Fitting a nanobody to a helical patch on a retrotransposon gag protein

The surface this nanobody covers is formed by two short helical stretches and the loops beside them, with a largely hydrophobic middle and polar and charged side chains around the edge. It belongs to a retrotransposon gag domain-containing protein from Spirodela intermedia, and the sequence here may be just one domain of that protein.

Target sequence: MAMKNYYIPNSFQRASNIRVPLAPNVKFEINPGIFQILPNFHGLPLEEPHQHLEKFHMVCDLVNLPHVTPEIIKMKLFPHTLRDKASHWLSTLDRELTSWKDVEQAFLRKFYPLGKTQNMRKYI

Starting nanobody: QVQLVESGGGLVQAGGSLRLSCAASGFNSDSALFAWYRQAPGKEREWVAAILDLLGVKKYADSVKGRFTISRDNAKNTVYLQMNSLKPEDTAVYYCYVLRGTEYWGQGTQVTVSA

The predicted pose of the binder on its target:
């Protein structure tokens, strides 16, 4: 009987707010070296969230797993990019995120400050 | 301390070739993503090519496919960009890039392609 090989880092909470629609018999087997490569985002003021997503997408575009969509790869890997304040934000969401679009929008809404947008409108 | 040193830039006529090198020090791992970026005057920096030996994969921007080849010498911890059939629009500062949790950038090397 083949064992399922899921890689769950010690820092990852079991109760993730990112719901991954992966069929029960599909293996999500990834080289653990990928976690060393993934970009880190801490939620610091000088960290740019769009640049974080660009780096994240570059890594994900290089990962290819049988019967696993690019969307599922992103949803499985994205929590592993988050540290400190950003990791805490994800663990304390009051709603599940069920698609990559939902994850991306929630991330940008939290870390791309509305203050920048409001300040620009004042100057117009 | 991670350091990236580019070399091999210069002036070349259209249709010519150059080979860029990026020697990496301060780490020694096939678990890093190496890439080349370029920035022409007045333009945003753009991705050119990437290599990830961990997975045995290479990827190229559409504008350079078939003309540029990225490769890595693991023993020397050095990444190369072989640039053939150069065009004036390839004129830019070329940057070596490494991603391994943190991103690292080289200082850049100028490539100029004359008509």
């Amino acid at each position: 009987m083949a064992m399922k090989n899921y890689y769950i880092p010690n820092s990852f909470q079991r109760a993730s707010n990112i719901r991954v629609p992966l069929a029960p018999n599909v293996k999500f087997e990834i080289n653990p070296g990928i976690f060393q490569i993934l970009p880190n985002f801490h939620g610091l003021p000088l960290e740019e969230p769009h640049q974080h997503l660009e780096k994240f997408h570059m890594v994900c575009d290089l990962v290819n797993l049988p019967h696993v969509t690019p969307e599922i790869i992103k949803m499985k890997l994205f929590p592993h990019t988050l540290r400190d304040k950003a990791s805490h934000w994800l663990s304390t969401l009051d709603r599940e995120l069920t698609s990559w679009k939902d994850v991306e929008q929630a991330f940008l809404r939290k870390f791309y400050p509305l203050g920048k947008t409001q300040n620009m409108r004042k100057y117009i | 301390q991670v350091q990236l040193v580019e070399s091999g830039g210069g002036l070349v006529q259209a249709g010519g070739s150059l080979r860029l090198s990026c020697a990496a020090s301060g780490f020694n791992s096939d678990s890093a993503l190496f890439a080349w970026y370029r920035q022409a005057p007045g333009k945003e920096r753009e991705w050119v090519a990437a290599i990830l030996d961990l997975l045995g994969v290479k990827k190229y921007a559409d504008s350079v496919k078939g003309r540029f080849t990225i490769s890595r010498d693991n023993a020397k911890n050095t990444v190369y960009l072989q640039m053939n059939s150069l065009k004036p629009e390839d004129t830019a500062v070329y940057y070596c890039y490494v991603l391994r949790g943190t991103e690292y950038w080289g200082q850049g090397t100028q490539v100029t392609v004359s008509a």

Residues are numbered sequentially along each chain, rather than by an antibody scheme. Every structure here is a model, and every effect on binding is predicted from those models rather than measured.

The nanobody's CDR1 and CDR2 lie against the target's I34, I37, M58, V59, L62 and V63, while CDR3 reaches the target's P39, N40 and K55. All mutations are in the nanobody, and each mutant is built on and compared with the running best, initially the starting sequence.

The first mutant is L99F+G101F, in CDR3. L99 rests against the target's P39 and K55, and the backbone of G101 hydrogen-bonds to the target's Q36, I37 and N40. The pair is predicted to impair binding severely, and the model finds no reliable way to dock it. Glycine lets a backbone come very close to its partner, so a ring at 101 may obstruct those bonds, though either phenylalanine could be responsible.

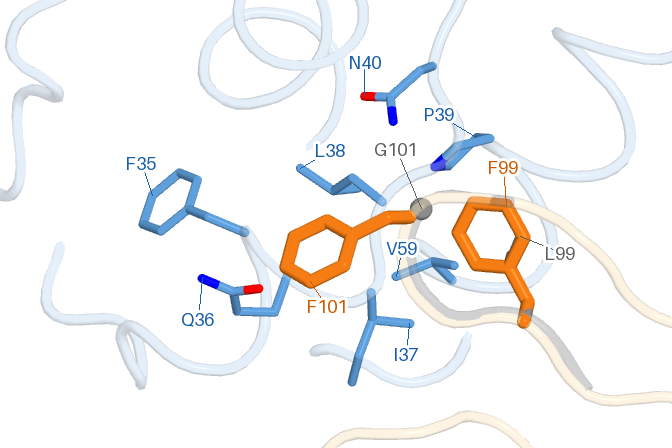
L99F+G101F overlaid on the earlier pose near the target's Q36, I37, P39 and N40, with old side chains in gray, new ones in orange and target residues in blue. Throughout, dashed lines are the polar contacts of just the one model drawn; the text counts only contacts that most of the models share.

E103R reverses the charge of a CDR3 glutamate that lies along the target's K55 and forms a salt bridge with it. The modelled interaction gets much weaker, with no convincing pose. Arginine would put one positive charge beside another, probably turning attraction into repulsion.

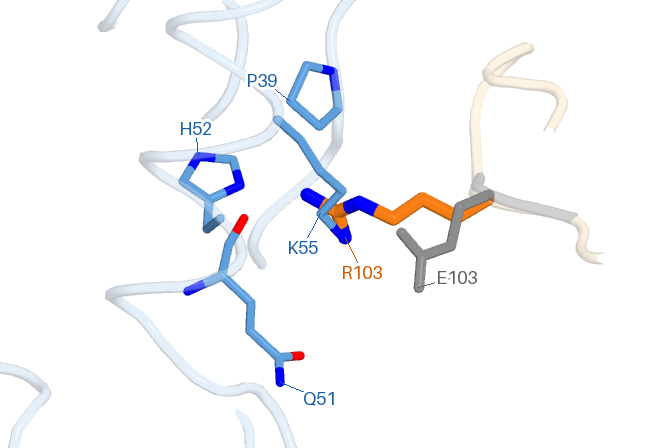
E103R overlaid on the earlier pose near the target's H52 and K55.

L52E+G101H alters a CDR2 leucine that touches the target's I37 and L62, along with the hydrogen-bonding glycine. This is a far poorer predicted binder, and its placement is uncertain. A carboxylate is costly to bury among hydrocarbon side chains, and histidine may crowd the backbone contact. The two effects cannot be separated here.

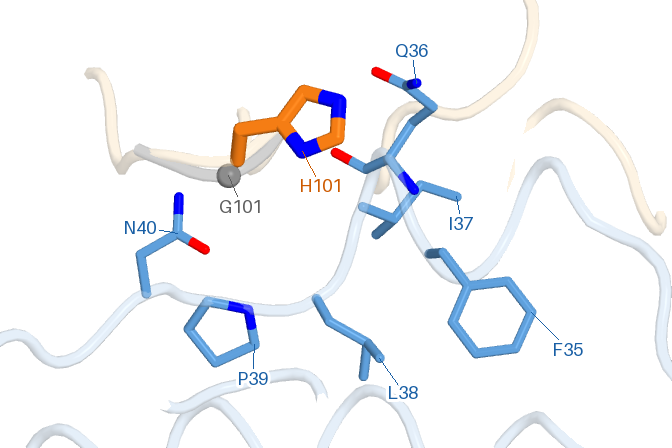
G101H overlaid on the earlier pose by the target's Q36, I37 and N40.

L33S+L55N makes two leucines polar. L33, in CDR1, sits against the target's M58, V59 and L62, and L55, in CDR2, meets the target's I34 and V63. Predicted binding diminishes sharply, and no dependable complex emerges. Both replacements offer less hydrophobic surface, so either could leave the target's patch poorly covered.

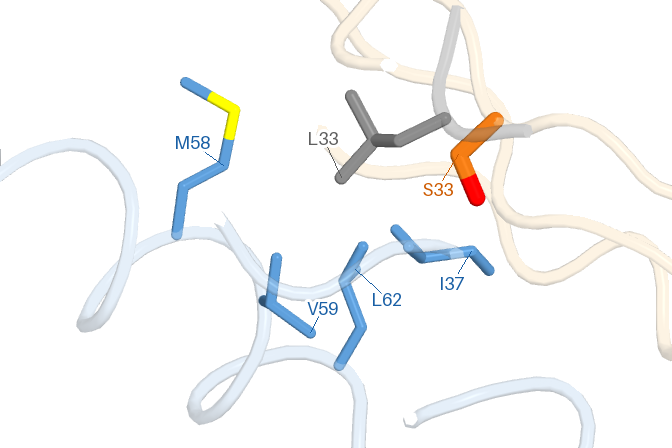
L33S overlaid on the earlier pose facing the target's M58, V59 and L62.

K59P replaces a CDR2 lysine that forms a salt bridge with the target's D61 and leans on the target's L62. The change is predicted to impair binding greatly, leaving the pose unresolved. Proline removes the charge, but it also restricts the backbone and lacks an amide hydrogen, so local distortion may matter as much as the missing bridge.

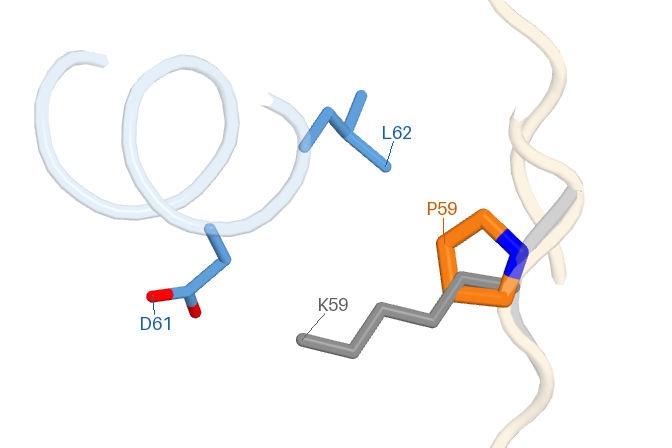
K59P overlaid on the earlier pose beside the target's D61 and L62.

S31N enlarges a CDR1 serine that contacts the target's I37. The result is a poorer predicted binder. The nanobody docks differently, with its new asparagine only grazing the target's L62. The amide may fit badly in the serine's place, although the shifted pose makes a local explanation tentative.

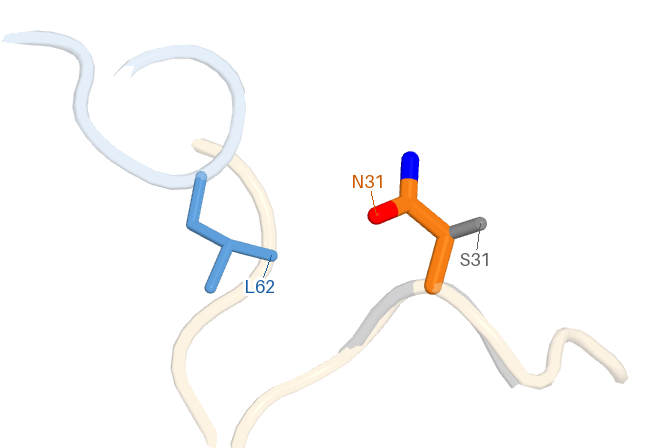
S31N near the target's L62, with the old binder overlaid on the new pose.

L55F+L99G enlarges the leucine that meets the target's I34 and V63 and strips away the one against the target's P39 and K55. The modelled interaction weakens drastically, and the nanobody has no clear position. Crowding at 55, or a cavity and a looser loop at 99, could each account for that.

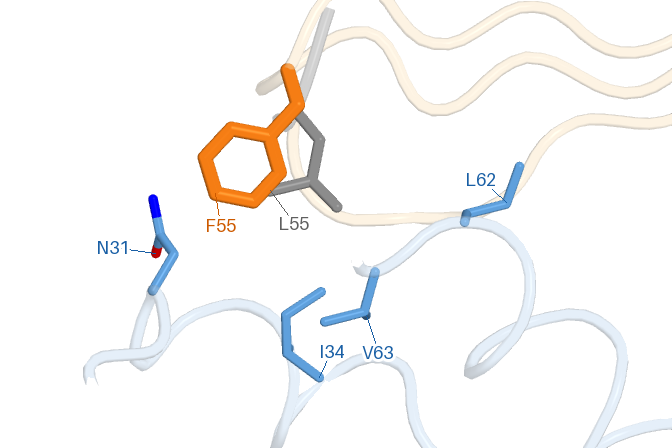
L55F overlaid on the earlier pose near the target's I34, L62 and V63.

E103D shortens the acid paired with the target's K55 by one methylene group. It is predicted to improve binding, and becomes the running best. Aspartate keeps both the salt bridge and the close contact with that lysine, so the contacts alone do not explain the gain. A shorter side chain may simply have less freedom to lose on pairing.

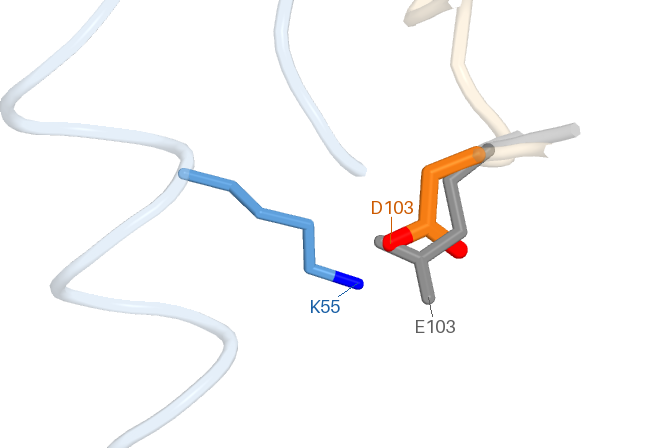
E103D next to the target's K55.

With D103 now in place, L33T changes the leucine against the target's M58, V59 and L62. This mutant is a much poorer predicted binder and cannot be placed with confidence. Threonine is shorter and carries a hydroxyl, so it probably cannot fill the hydrophobic space among those three side chains.

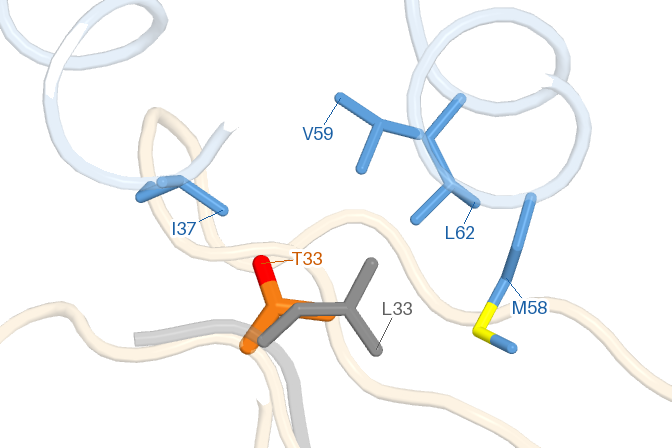
L33T overlaid on the earlier pose facing the target's M58, V59 and L62.

A32L+D103Q enlarges a CDR1 alanine that just brushes the target's I37 and neutralizes the partner of the target's K55. Together they are predicted to diminish binding heavily, and no trustworthy pose results. Glutamine can hydrogen-bond but cannot form a salt bridge, while leucine may need more room than position 32 offers.

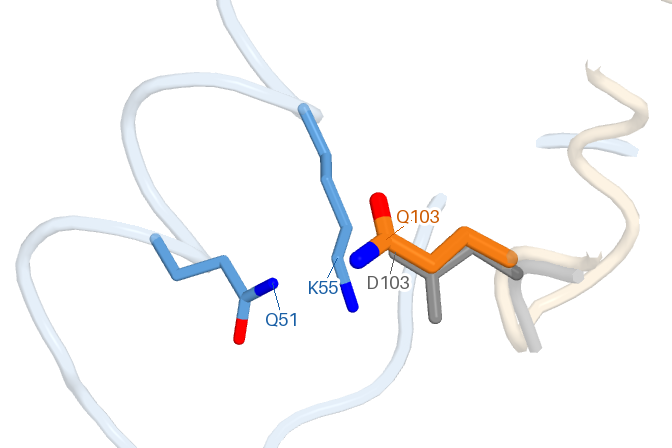
D103Q near the target's Q51 and K55.

L99I swaps the leucine on the target's P39 and K55 for its isomer. The modelled interaction gets far weaker. Isoleucine still touches both residues, so the contacts leave the loss unexplained. Branching closer to the backbone may subtly disturb the fit or the loop, despite the matching size and hydrophobicity.

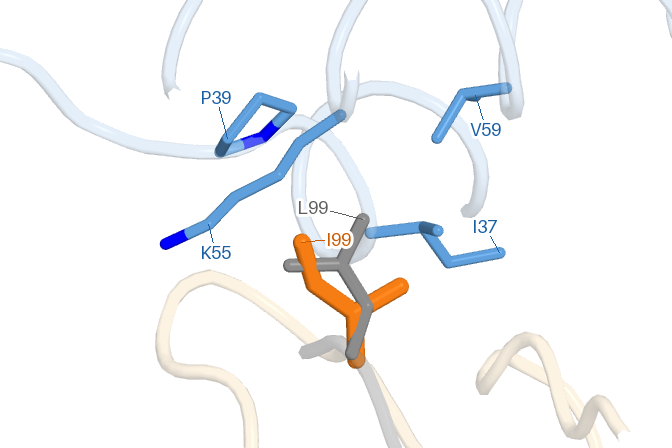
L99I by the target's P39 and K55.

S31T+V57T introduces threonine at the serine touching the target's I37 and at a CDR2 valine touching the target's L62. The pair is predicted to boost binding and joins D103 in the running best. T31 stays against I37 and adds a hydrogen bond to the target's Q36. T57 stays against L62 and hydrogen-bonds to its backbone, while the nanobody's K59 loses contact with that leucine. Threonine's methyl and hydroxyl plausibly suit places where hydrophobic surface meets polar groups, but neither mutation can be credited alone.

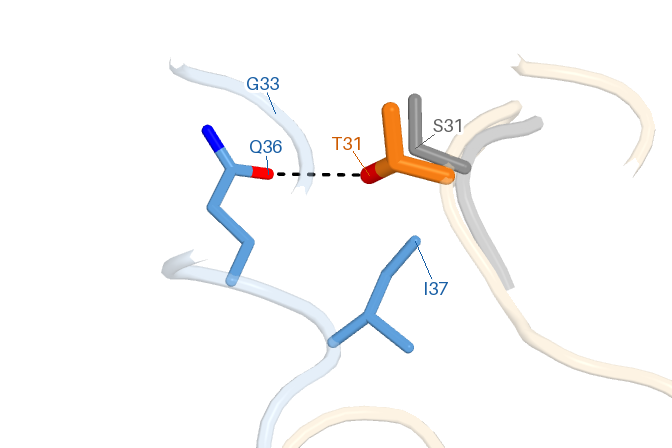
S31T beside the target's G33, Q36 and I37.

D53E lengthens a CDR2 aspartate that has no consistent contact with the target. Predicted binding is essentially unchanged, so the running best keeps D53. Glutamate makes no lasting contact either, which probably explains why the extra length matters so little.

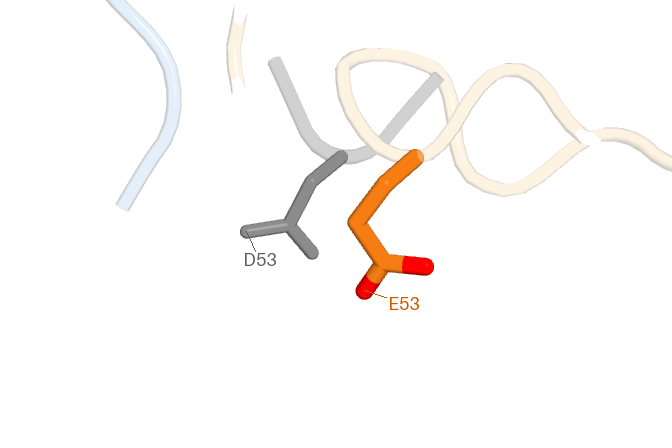
D53E, with no target residue near enough to draw.

L33Q returns to the leucine lying on the target's M58, V59 and L62. It is predicted to impair binding badly, and the docking becomes unreliable. Glutamine has the reach that threonine lacks, yet ends in a polar amide. Taken together, the mutants here suggest that the site needs hydrophobic character, and length alone is insufficient.

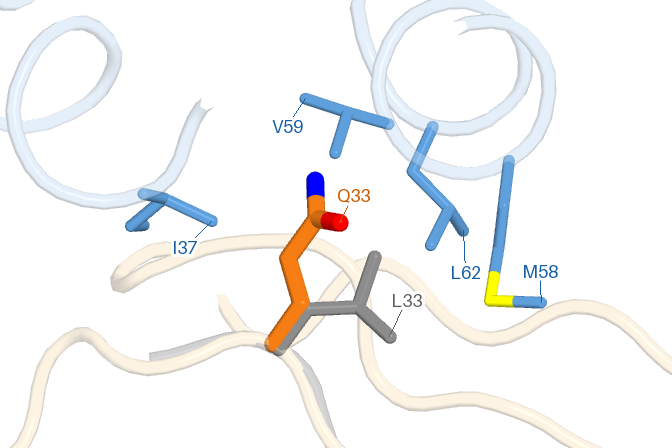
L33Q overlaid on the earlier pose facing the target's M58, V59 and L62.

K58F+L99Y puts aromatic rings in place of a CDR2 lysine that skims the target's L62 and the leucine on the target's P39 and K55. The outcome is a far poorer predicted binder with no settled pose. Since even isoleucine fares poorly at 99, tyrosine is a reasonable suspect, but K58F may contribute too.

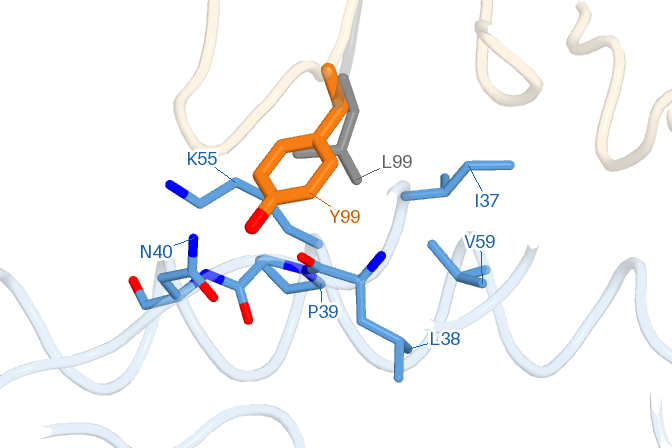
L99Y overlaid on the earlier pose near the target's P39, N40 and K55.

T31E+A32S changes the threonine that bonds to the target's Q36 and rests on the target's I37, plus the alanine that lightly touches I37. The modelled interaction becomes much weaker, without a credible arrangement of the two proteins. Like asparagine, glutamate may be too large for position 31, and both mutations raise the polarity beside a hydrophobic residue. Their shares are unknown.

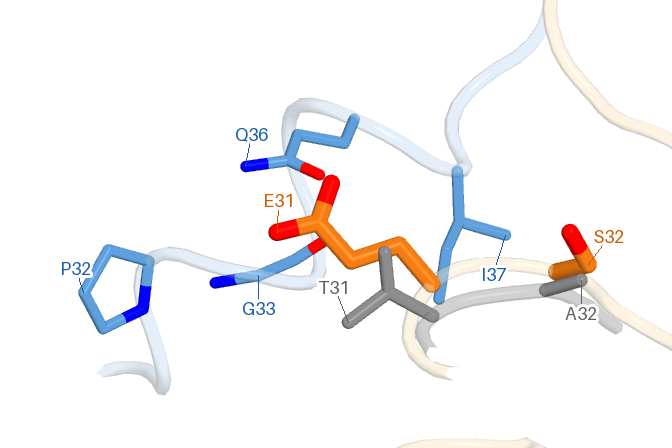
T31E+A32S overlaid on the earlier pose near the target's Q36 and I37.

L52K puts a positive charge at a leucine that, in the running best, contacts the target's L62. A steep drop in binding is predicted, and the model cannot settle on a complex. The earlier mutant carrying glutamate here also fared poorly, consistent with a hydrophobic site that accepts neither charge.

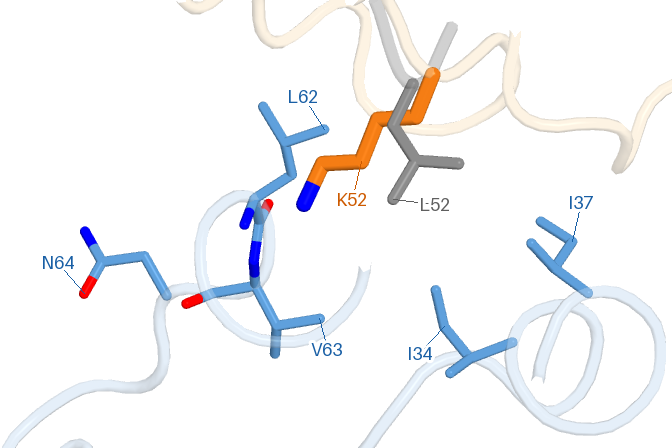
L52K overlaid on the earlier pose among the target's I34, I37, L62 and V63.

D103E restores the original glutamate in place of the aspartate paired with the target's K55, now alongside T31 and T57. This is predicted to diminish binding greatly, and yields no reliable pose. The direction agrees with the earlier preference for aspartate. The size is unexplained, since glutamate forms the same bridge in the starting design, and it may depend on the surrounding sequence.

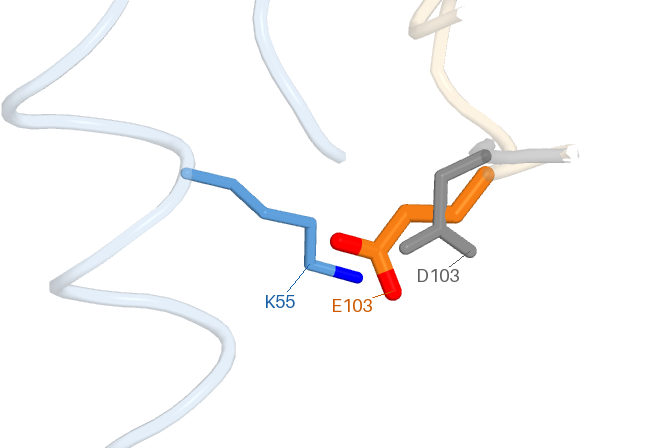
D103E overlaid on the earlier pose beside the target's K55.

K58T+D103S replaces the lysine at the fringe of the target's L62 and the aspartate bridging to the target's K55. It is a much poorer predicted binder whose position remains uncertain. Serine is short but uncharged, so losing the salt bridge is a likely cause, although K58T is never tested alone.

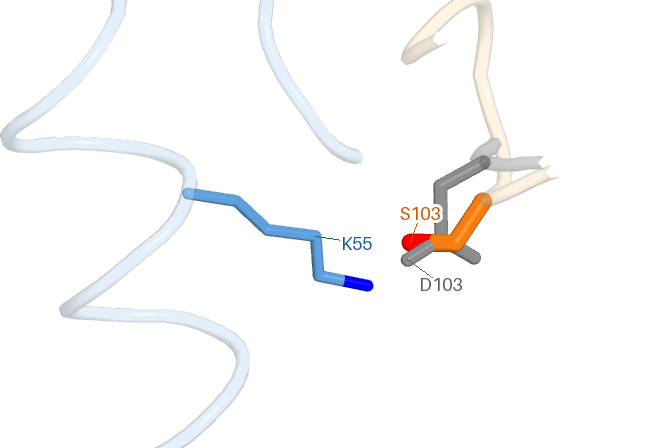
D103S overlaid on the earlier pose beside the target's K55.

The overall best design carries S31T+V57T+E103D. It is a far better predicted binder than the starting nanobody, and its interface is modelled with confidence.

Final nanobody: QVQLVESGGGLVQAGGSLRLSCAASGFNSDTALFAWYRQAPGKEREWVAAILDLLGTKKYADSVKGRFTISRDNAKNTVYLQMNSLKPEDTAVYYCYVLRGTDYWGQGTQVTVSA

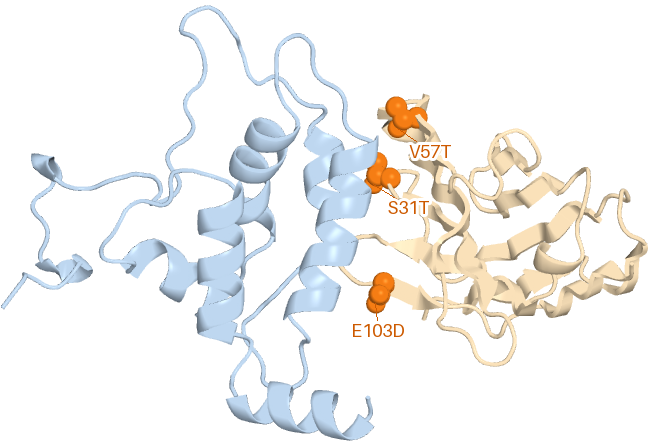
The final complex, with the target in pale blue, the nanobody in pale orange and the side chains that differ from the start as orange spheres.

For this target, the predictions favor hydrophobic side chains over the middle of the patch. The nanobody's L33 covers the target's M58, V59 and L62, its L52 meets L62, and its L55 meets I34 and V63. Polar replacements at 33 and lysine at 52 fare poorly on their own, while the evidence at 55 comes only from double mutants. The nanobody's L54 also lies on the target's N31, G33 and I34, and its Y37 and Y97 on M58, though none of the three is varied.

In CDR3, the predictions favor leucine at 99, against the target's P39 and K55, and aspartate at 103 to pair with K55. Glycine seems the safest choice at 101, whose backbone bonds to the target's Q36, I37 and N40, next to the nanobody's R100, which also bonds to Q36. Around the rim, the favored design has threonines at 31 and 57, bonding to the target's Q36 and the backbone of L62, and lysine at 59 opposite the target's D61.

The models argue against burying polar groups in the hydrophobic patch, giving up either salt bridge, or adding bulk where CDR3 comes closest. Even similar residues deserve caution: an extra methylene matters little at position 53, away from the contacts, but is predicted to be costly at 103.